Side-chain replacements in a minibinder against the DNA ligase D 3'-phosphoesterase domain

The target was a DNA ligase D 3'-phosphoesterase domain-containing protein.

Target sequence: MARARFVVHEHAARRAGLHYDLRIEMDGVLKDWAFRKPPPIEPGVKRYGVQQEDHDLSWLDFEGEIKEGYGAGTMKIWDKGEYELLEMDKEKMVLRLYGSKLRGRYILLRFKDGWLFFKTGV

Starting binder, the first template: RRPSPAEEMYRLMDLVGDQAQLLSDAQFRAYRAGRPPPDLAPADARRLRRLLRAYRRAARRRERRAR

Modelled complex:
């Protein structure tokens, strides 16, 4: 089963403030979700977030300052690793994450006008 | 200092998440299916509905300002 990469950036944006970007390598791009708080490390916590525009794969290893534009600010890698896609439809992705912080089975799930991200107990 | 549309969106996002994680699995599945959630107090249902509506408005404003 092929593994792909993911990264979570901590983004201290001047305009938007502190948020966390989950970026998942898929189909040659990074699929992107933004959350106000860090992704959950333990079951029982759900983060609500928004899907954003696809990003170039060069962002997988990026850390540093973004000097101009709407996202100006600083960006640090909060976690990174590989993942396996276990299930997918247009409103749900079930992932096994192999990060330093995010490890185990996770669900990314459409809920109304946004997405929930959470670790499962299994 | 007035929050930007993005800051407002993230604040409401956080509040929606806090409410959504309090839902039982059955209540959550009902919401996703467009059905009335079982055993949910009317006040809690109204609060979540209000937060989701406010979140949608803030997200739309953020989208317009990001351009």
């Amino acid at each position: 089963m092929a593994r792909a990469r993911f990264v979570v950036h901590e983004h201290a944006a001047r305009r938007a403030g502190l948020h966390y970007d989950l970026r998942i390598e898929m189909d040659g791009v990074l699929k992107d979700w933004a959350f106000r708080k860090p992704p959950p490390i333990e079951p029982g916590v759900k983060r609500y977030g928004v899907q954003q525009e696809d990003h170039d794969l060069s962002w997988l290893d990026f850390e540093g300052e973004i000097k101009e534009g709407y996202g100006a600010g600083t960006m640090k890698i909060w976690d990174k690793g590989e993942y396996e896609l276990l299930e997918m439809d247009k409103e749900k992705m079930v992932l096994r994450l192999y990060g330093s912080k995010l490890r185990g089975r996770y669900i990314l799930l459409r809920f109304k006008d946004g997405w929930l991200f959470f670790k499962t107990g299994v | 200092r007035r929050p930007s549309p993005a800051e407002e969106m993230y604040r409401l996002m956080d509040l929606v998440g806090d409410q959504a994680q309090l839902l039982s699995d059955a209540q959550f599945r009902a919401y996703r299916a467009g059905r009335p959630p079982p055993d949910l107090a009317p006040a809690d249902a109204r609060r979540l509905r209000r937060l989701l509506r406010a979140y949608r408005r803030a997200a739309r404003r953020r989208e317009r300002r990001a351009r």

All structures and binding changes came from a model's prediction of each variant's interface, not from measurement.

Alanine in place of the binder's Leu52, with arginine in place of Ala66, put predicted binding far below the template's. Both positions lay in helix 3, where the leucine had rested against target Lys112 and the alanine against target Tyr70. Neither new residue held a steady contact, and helix 1 rearranged its packing, suggesting that the disturbance spread across the interface.

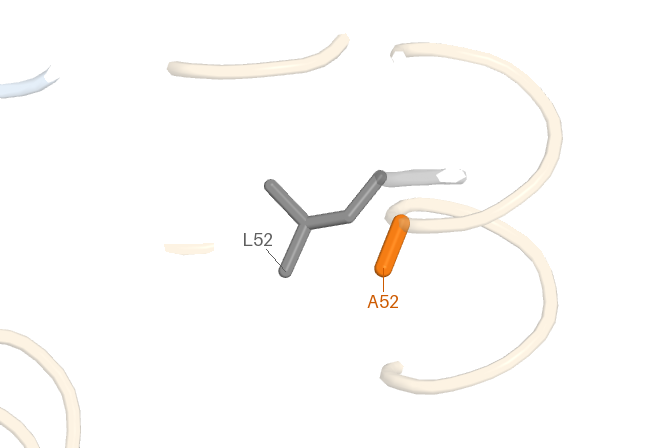
Alanine in place of Leu52, with the old binder laid onto the new pose, the old side chain gray, the new orange, and no target residue (otherwise blue) near enough to draw. The close-ups each come from a single predicted structure, whose polar contacts are dashed; the discussion ignores those that don't recur across predictions.

As long as it carried isoleucine in place of Gln21 and aspartate in place of Leu52, the binder was expected to fall far short of the template. Gln21, in helix 1, had hydrogen-bonded to the backbone of target Lys46, which an isoleucine side chain cannot do, while aspartate put a charge at a packing position. The variant could not be placed reliably, so either explanation remained conjecture.

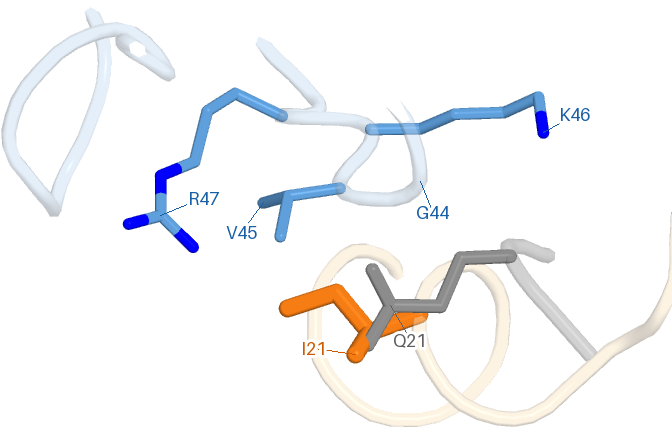
Isoleucine in place of Gln21, beside target Gly44, Val45, Lys46 and Arg47.

The next case, tryptophan in place of Ala6 and arginine in place of Met9, greatly worsened predicted binding. The tryptophan kept its position's contact with target Ala16 and added packing and a hydrogen bond with target Tyr70. The arginine, however, abandoned target Val50, and binder Tyr10 lost its hold on target Ala34 and Phe35. New loop contacts apparently did not make up for lost packing on the strands.

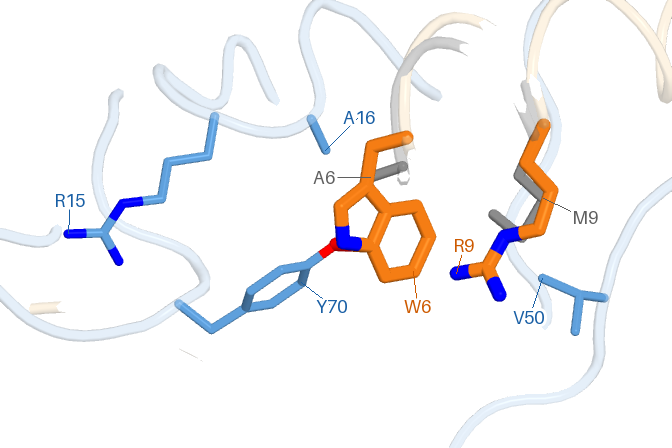
Tryptophan in place of Ala6 and arginine in place of Met9, with target Arg15, Ala16, Val50 and Tyr70.

Following the introduction of glutamine in place of Tyr10 and valine in place of Arg32, the modelled complex was far less stable. Tyr10 had lain against target His19, Ala34, Phe35 and Arg36. Arg32, in helix 2, had formed a salt bridge with target Glu91 and a hydrogen bond to the backbone of target Arg110. No dependable arrangement emerged, plausibly because two anchors had gone at once.

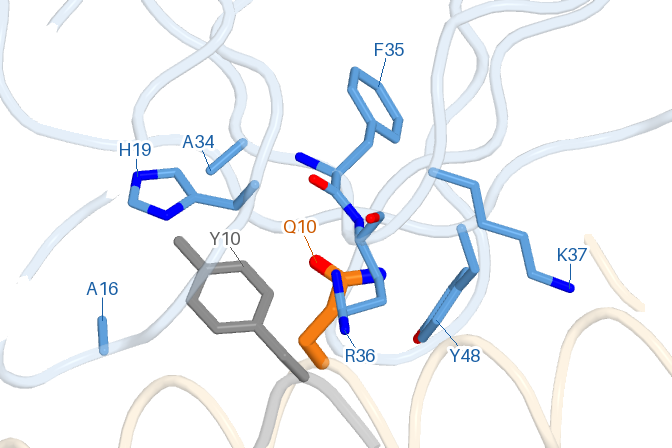
Glutamine in place of Tyr10, laid onto the template's pose among target residues including His19, Ala34, Phe35 and Arg36.

Assessment of phenylalanine in place of Tyr10 and alanine in place of Met13 set predicted binding above the template's. The phenylalanine kept the tyrosine's partners, so the hydroxyl appeared dispensable. Met13 had spread over target Phe35, Tyr48, Gly49 and Val50, whereas alanine touched only Tyr48. A less polar ring and a smaller neighbour may have seated helix 1 more comfortably, though their shares could not be separated. This variant became the template.

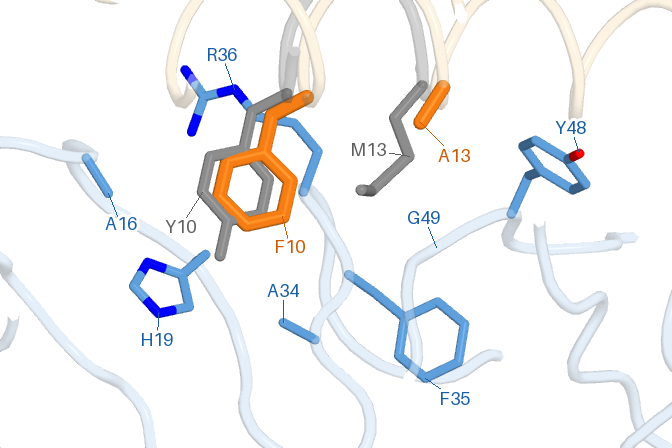
Phenylalanine in place of Tyr10 and alanine in place of Met13, near target His19, Phe35, Arg36 and Tyr48.

With arginine in place of Gln21 and valine in place of Ala66, the binder was predicted to track the template closely. The arginine still leaned on target Lys46 but lacked the backbone hydrogen bond, and valine met target Tyr70 as alanine had. That hydrogen bond therefore seemed inessential. The template was kept.

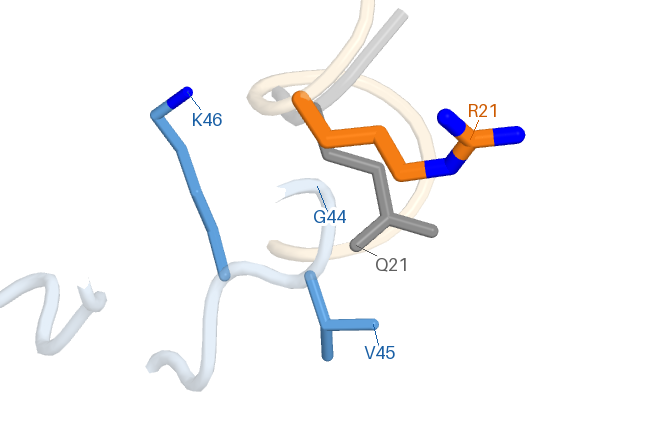
Arginine in place of Gln21, beside target Gly44, Val45 and Lys46.

Another pairing, tyrosine in place of Arg56 and leucine in place of Arg67, left computed binding about the same. In this template Arg56 packed against target Asp113 without the salt bridge of the starting design, and tyrosine supplied similar packing. The binder's terminal position 67 had no lasting contact in either form. Neither replacement was carried forward.

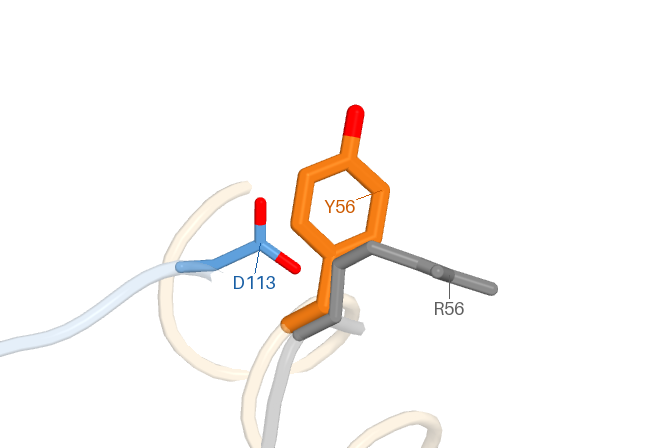
Tyrosine in place of Arg56, beside target Asp113.

After lysine was put in place of Met9 and glutamine in place of Asp14, the predicted complex was much less stable. Lysine still reached target Val50, but brought a charge to that nonpolar side chain. Glutamine stayed against target Arg36 and Lys37 without the salt bridge to Lys37, which passed to binder Asp18. The binder also lost contacts with target Arg15, Ala16 and Leu116. Either change in charge could have been responsible.

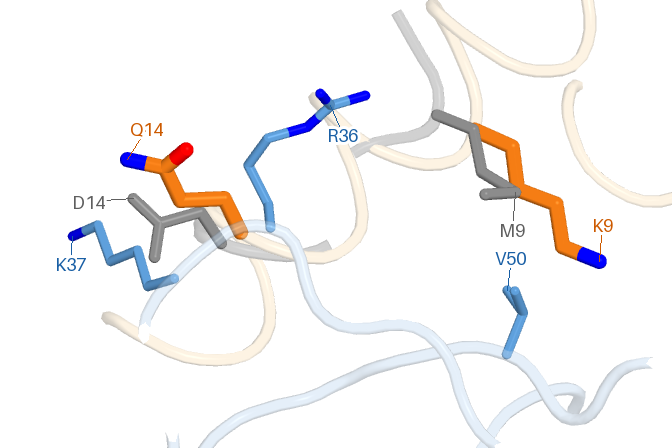
Glutamine in place of Asp14 and lysine in place of Met9, with target Arg36, Lys37 and Val50.

Tryptophan in place of Ser4 and tyrosine in place of Phe28 ranked far below the template in predicted binding. Ser4, in the binder's opening loop, had hydrogen-bonded to the backbone of target Arg15. Phe28, in helix 2, had occupied a nonpolar patch of target Leu109, Phe111 and Leu116. Bulk in the loop or a hydroxyl on that patch may have been costly, but the variant's position was too uncertain to tell.

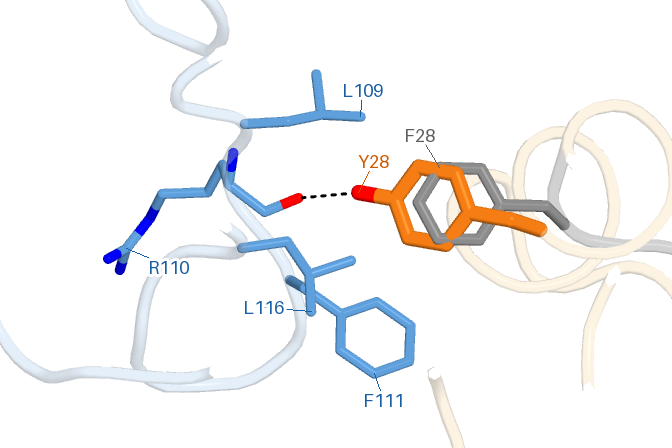
Tyrosine in place of Phe28, with target Leu109, Arg110, Phe111 and Leu116.

So long as isoleucine stood in place of both Ala13 and Leu52, the binder was expected to bind far more weakly than the template. Ile13 touched target Val50 as well as Tyr48, while Ile52 left target Lys112 for Val50 and the whole binder shifted. Isoleucine branches close to the backbone, and that shape may have been hard to accommodate at one or both sites.

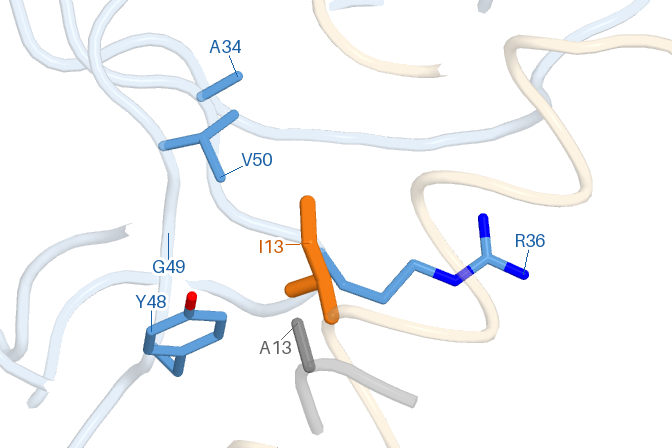
Isoleucine in place of Ala13, near target Tyr48, Gly49 and Val50.

Next came methionine in place of Ala13 and tyrosine in place of Leu52, which sharply reduced predicted binding. Methionine regained its original contacts, and tyrosine stayed on target Lys112 while hydrogen-bonding to target Asp113. Binder Tyr55 and Arg56, however, no longer lay against that aspartate. The new bonds may have come at the expense of existing packing, or renewed bulk at position 13 may itself have been unfavourable.

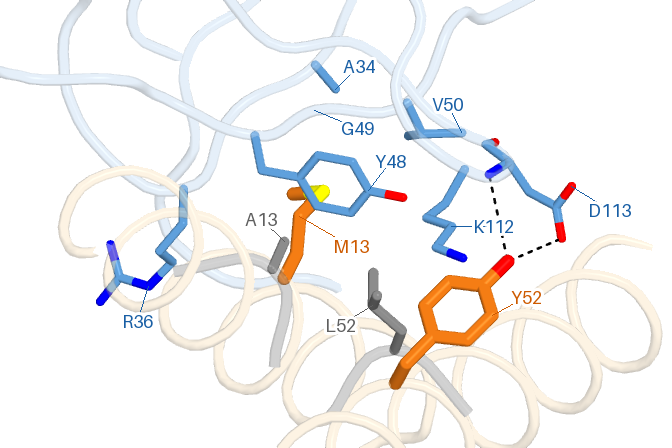
Methionine in place of Ala13 and tyrosine in place of Leu52, near target Tyr48, Val50, Lys112 and Asp113.

Following the introduction of arginine in place of Gln21 and lysine in place of Arg67, the modelled complex was about as stable as before. This time Arg21 lay against target Gly44 instead of Lys46, and the binder's last residue again found no steady partner. This target loop seemed to accept a long polar side chain in more than one arrangement. The template was unchanged.

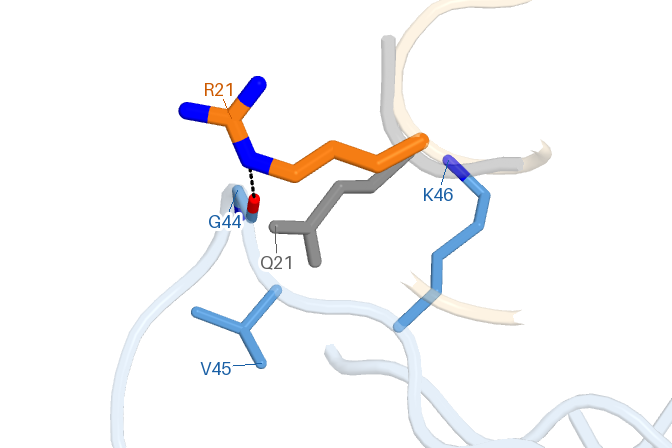
Arginine in place of Gln21, with target Gly44, Val45 and Lys46.

Evaluation of leucine in place of Phe10 and valine in place of Leu52 put predicted affinity far below the template's. Leu10 kept target His19, Ala34 and Arg36 but lost Phe35. The shorter Val52 still touched target Lys112, while binder Ala20 parted from target Leu116. These modest contact changes did not readily explain so large a decline.

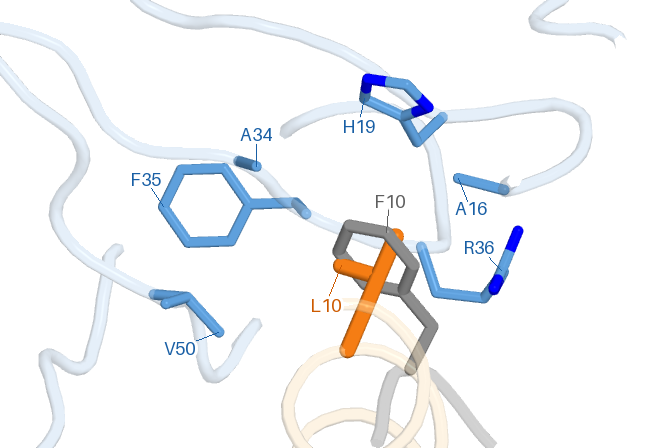
Leucine in place of Phe10, near target His19, Ala34, Phe35 and Arg36.

With threonine in place of Tyr31 and alanine in place of Arg65, the binder was predicted to outbind the template. Thr31, in helix 2, preserved both the packing against target Phe111 and the hydrogen bond from its own backbone to target Lys112. Ala65 only grazed target Tyr70, where the arginine had made no steady contact. Binder Val16 and Ala20 now also reached Phe111, perhaps because removing the bulky tyrosine let helix 1 close in. Both replacements passed into the new template.

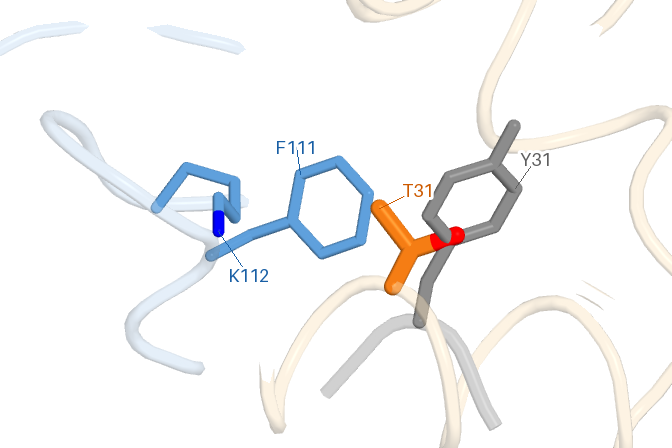
Threonine in place of Tyr31, beside target Phe111 and Lys112.

A further case, tyrosine in place of Phe28 and glutamine in place of Arg32, made computed binding far worse. Neither new side chain engaged the target steadily. Helix 2 thus lost its packing on target Leu109, Phe111 and Leu116, its salt bridge to target Glu91 and its hydrogen bond to the target's Arg110 backbone. Tyr28 had now appeared in two poor variants, which cast suspicion on its hydroxyl without isolating it.

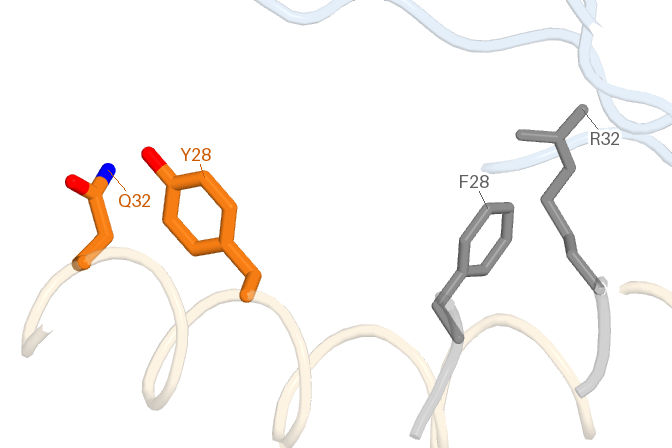
Glutamine in place of Arg32 and tyrosine in place of Phe28, with the old binder laid onto the new pose and no target residue near enough to draw.

Once threonine was in place of Ser4 and leucine in place of Phe28, the predicted complex was more stable. Threonine kept the hydrogen bond to the backbone of target Arg15 and, with its extra methyl group, also packed against that residue. Leucine touched only target Phe111, less of the patch than phenylalanine had covered, and binder Leu52 gained contact with that ring as Ala20 lost it. The benefit may have come from the loop contact, the repacking or both. This variant became the template.

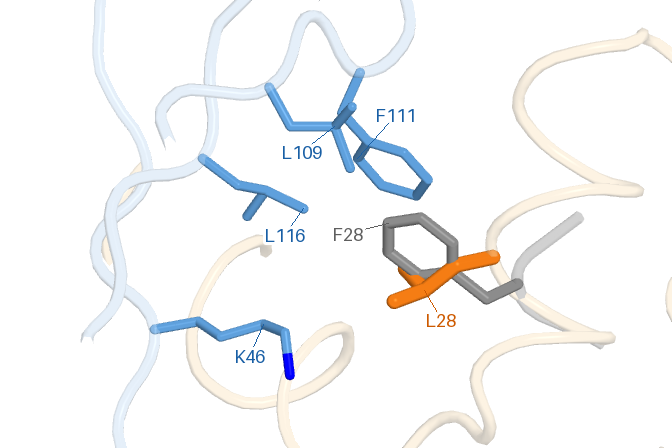
Leucine in place of Phe28, with target Lys46, Leu109, Phe111 and Leu116.

Phenylalanine in place of Arg32 and serine in place of Tyr55 left the variant far beneath the template in predicted binding. Phenylalanine could not reproduce the arginine's polar links to target Glu91 and Arg110, and serine was probably too short to span target Tyr48 and Asp113 as the tyrosine had from helix 3. The prediction settled on no trustworthy binding geometry, so these reasons rested on the old contacts alone.

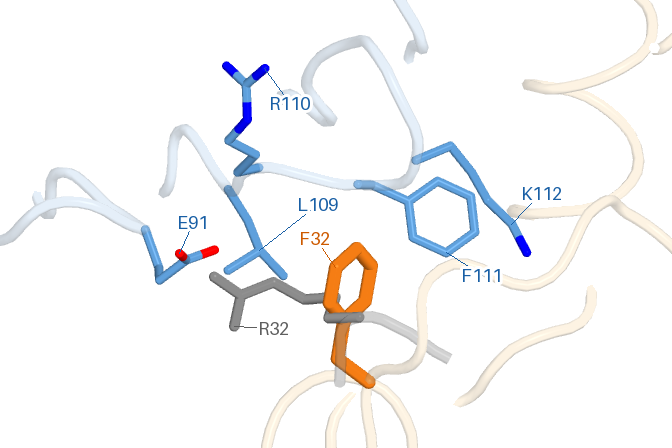
Phenylalanine in place of Arg32, near target Glu91, Leu109, Arg110 and Phe111.

As long as it carried leucine in place of Phe10 and histidine in place of Arg32, the binder was expected to stay roughly level with the template. Leucine here retained all the phenylalanine's partners, hinting that the earlier decline with Leu10 owed more to Val52, although the template had since changed. Histidine exchanged the salt bridge to target Glu91 for a hydrogen bond, lay against target Arg110 and Phe111, and bonded to the backbone of target Lys112, apparently an adequate substitute. The template was retained.

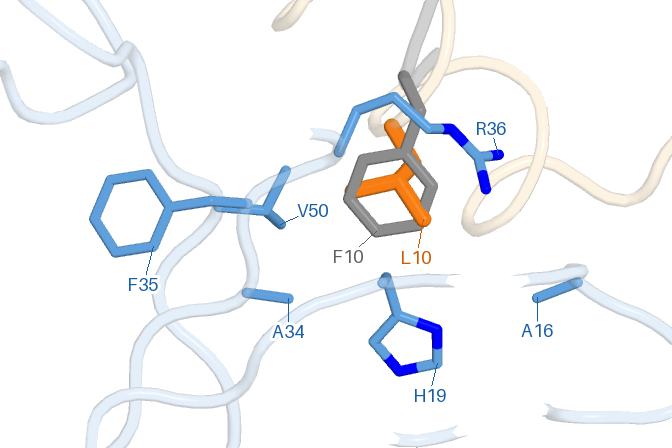
Leucine in place of Phe10, among target Ala16, His19, Ala34, Phe35, Arg36 and Val50.

Then came glutamate in place of Phe10 and methionine in place of Ala13, which greatly weakened predicted binding. Glutamate formed a salt bridge with target Arg36 but gave up target His19, Ala34 and Phe35. Although methionine again spread over target Tyr48, Gly49 and Val50, binder Thr4, Ala6 and Glu7 lost contacts with target Arg15 and Ala16. An ion pair seemed a poor exchange for nonpolar packing, and the larger residue at position 13 may have added to the cost.

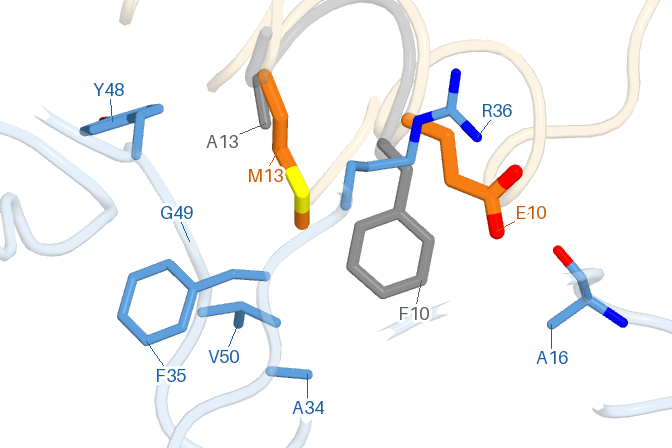
Glutamate in place of Phe10 and methionine in place of Ala13, near target Ala34, Phe35, Arg36 and Tyr48.

The best design overall was thus the template carrying Thr4, Phe10, Ala13, Leu28, Thr31 and Ala65, and it was predicted to bind far better than the starting binder.

Final sequence: RRPTPAEEMFRLADLVGDQAQLLSDAQLRATRAGRPPPDLAPADARRLRRLLRAYRRAARRRERAAR

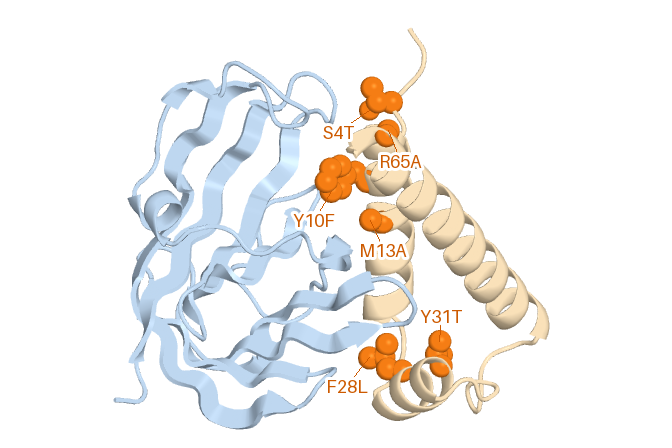
The whole final complex, with the target pale blue, the binder pale orange and the side chains that differ from the start as orange spheres.

Because replacements came in pairs, the preference at any one position remained an inference. In helix 1, the predictions favoured a nonpolar residue at binder position 10, phenylalanine or in one setting leucine, against target His19, Ala34, Phe35 and Arg36, together with a small alanine at 13 beside target Tyr48. They also favoured keeping Met9 on target Val50 and Asp14 near target Lys37, with a small hydroxyl-bearing residue at position 4 for the backbone of target Arg15. In helix 2, they favoured leucine at 28 and threonine at 31 around target Phe111, and arginine or histidine at 32 as a polar partner for target Glu91. In helix 3, they favoured Leu52 against target Phe111 and Lys112, and Tyr55 across target Tyr48 and Asp113.

Binder positions 56 and 67 tolerated change, as did position 21 when given arginine. The predictions disfavoured every variant that replaced Leu52, along with those bearing a positive charge at 9, glutamine or glutamate at 10, renewed bulk at 13, tyrosine at 28, or valine, phenylalanine or glutamine at 32. On the whole they rewarded compact side chains that preserved the main anchors over larger ones that added contacts while disturbing their neighbours.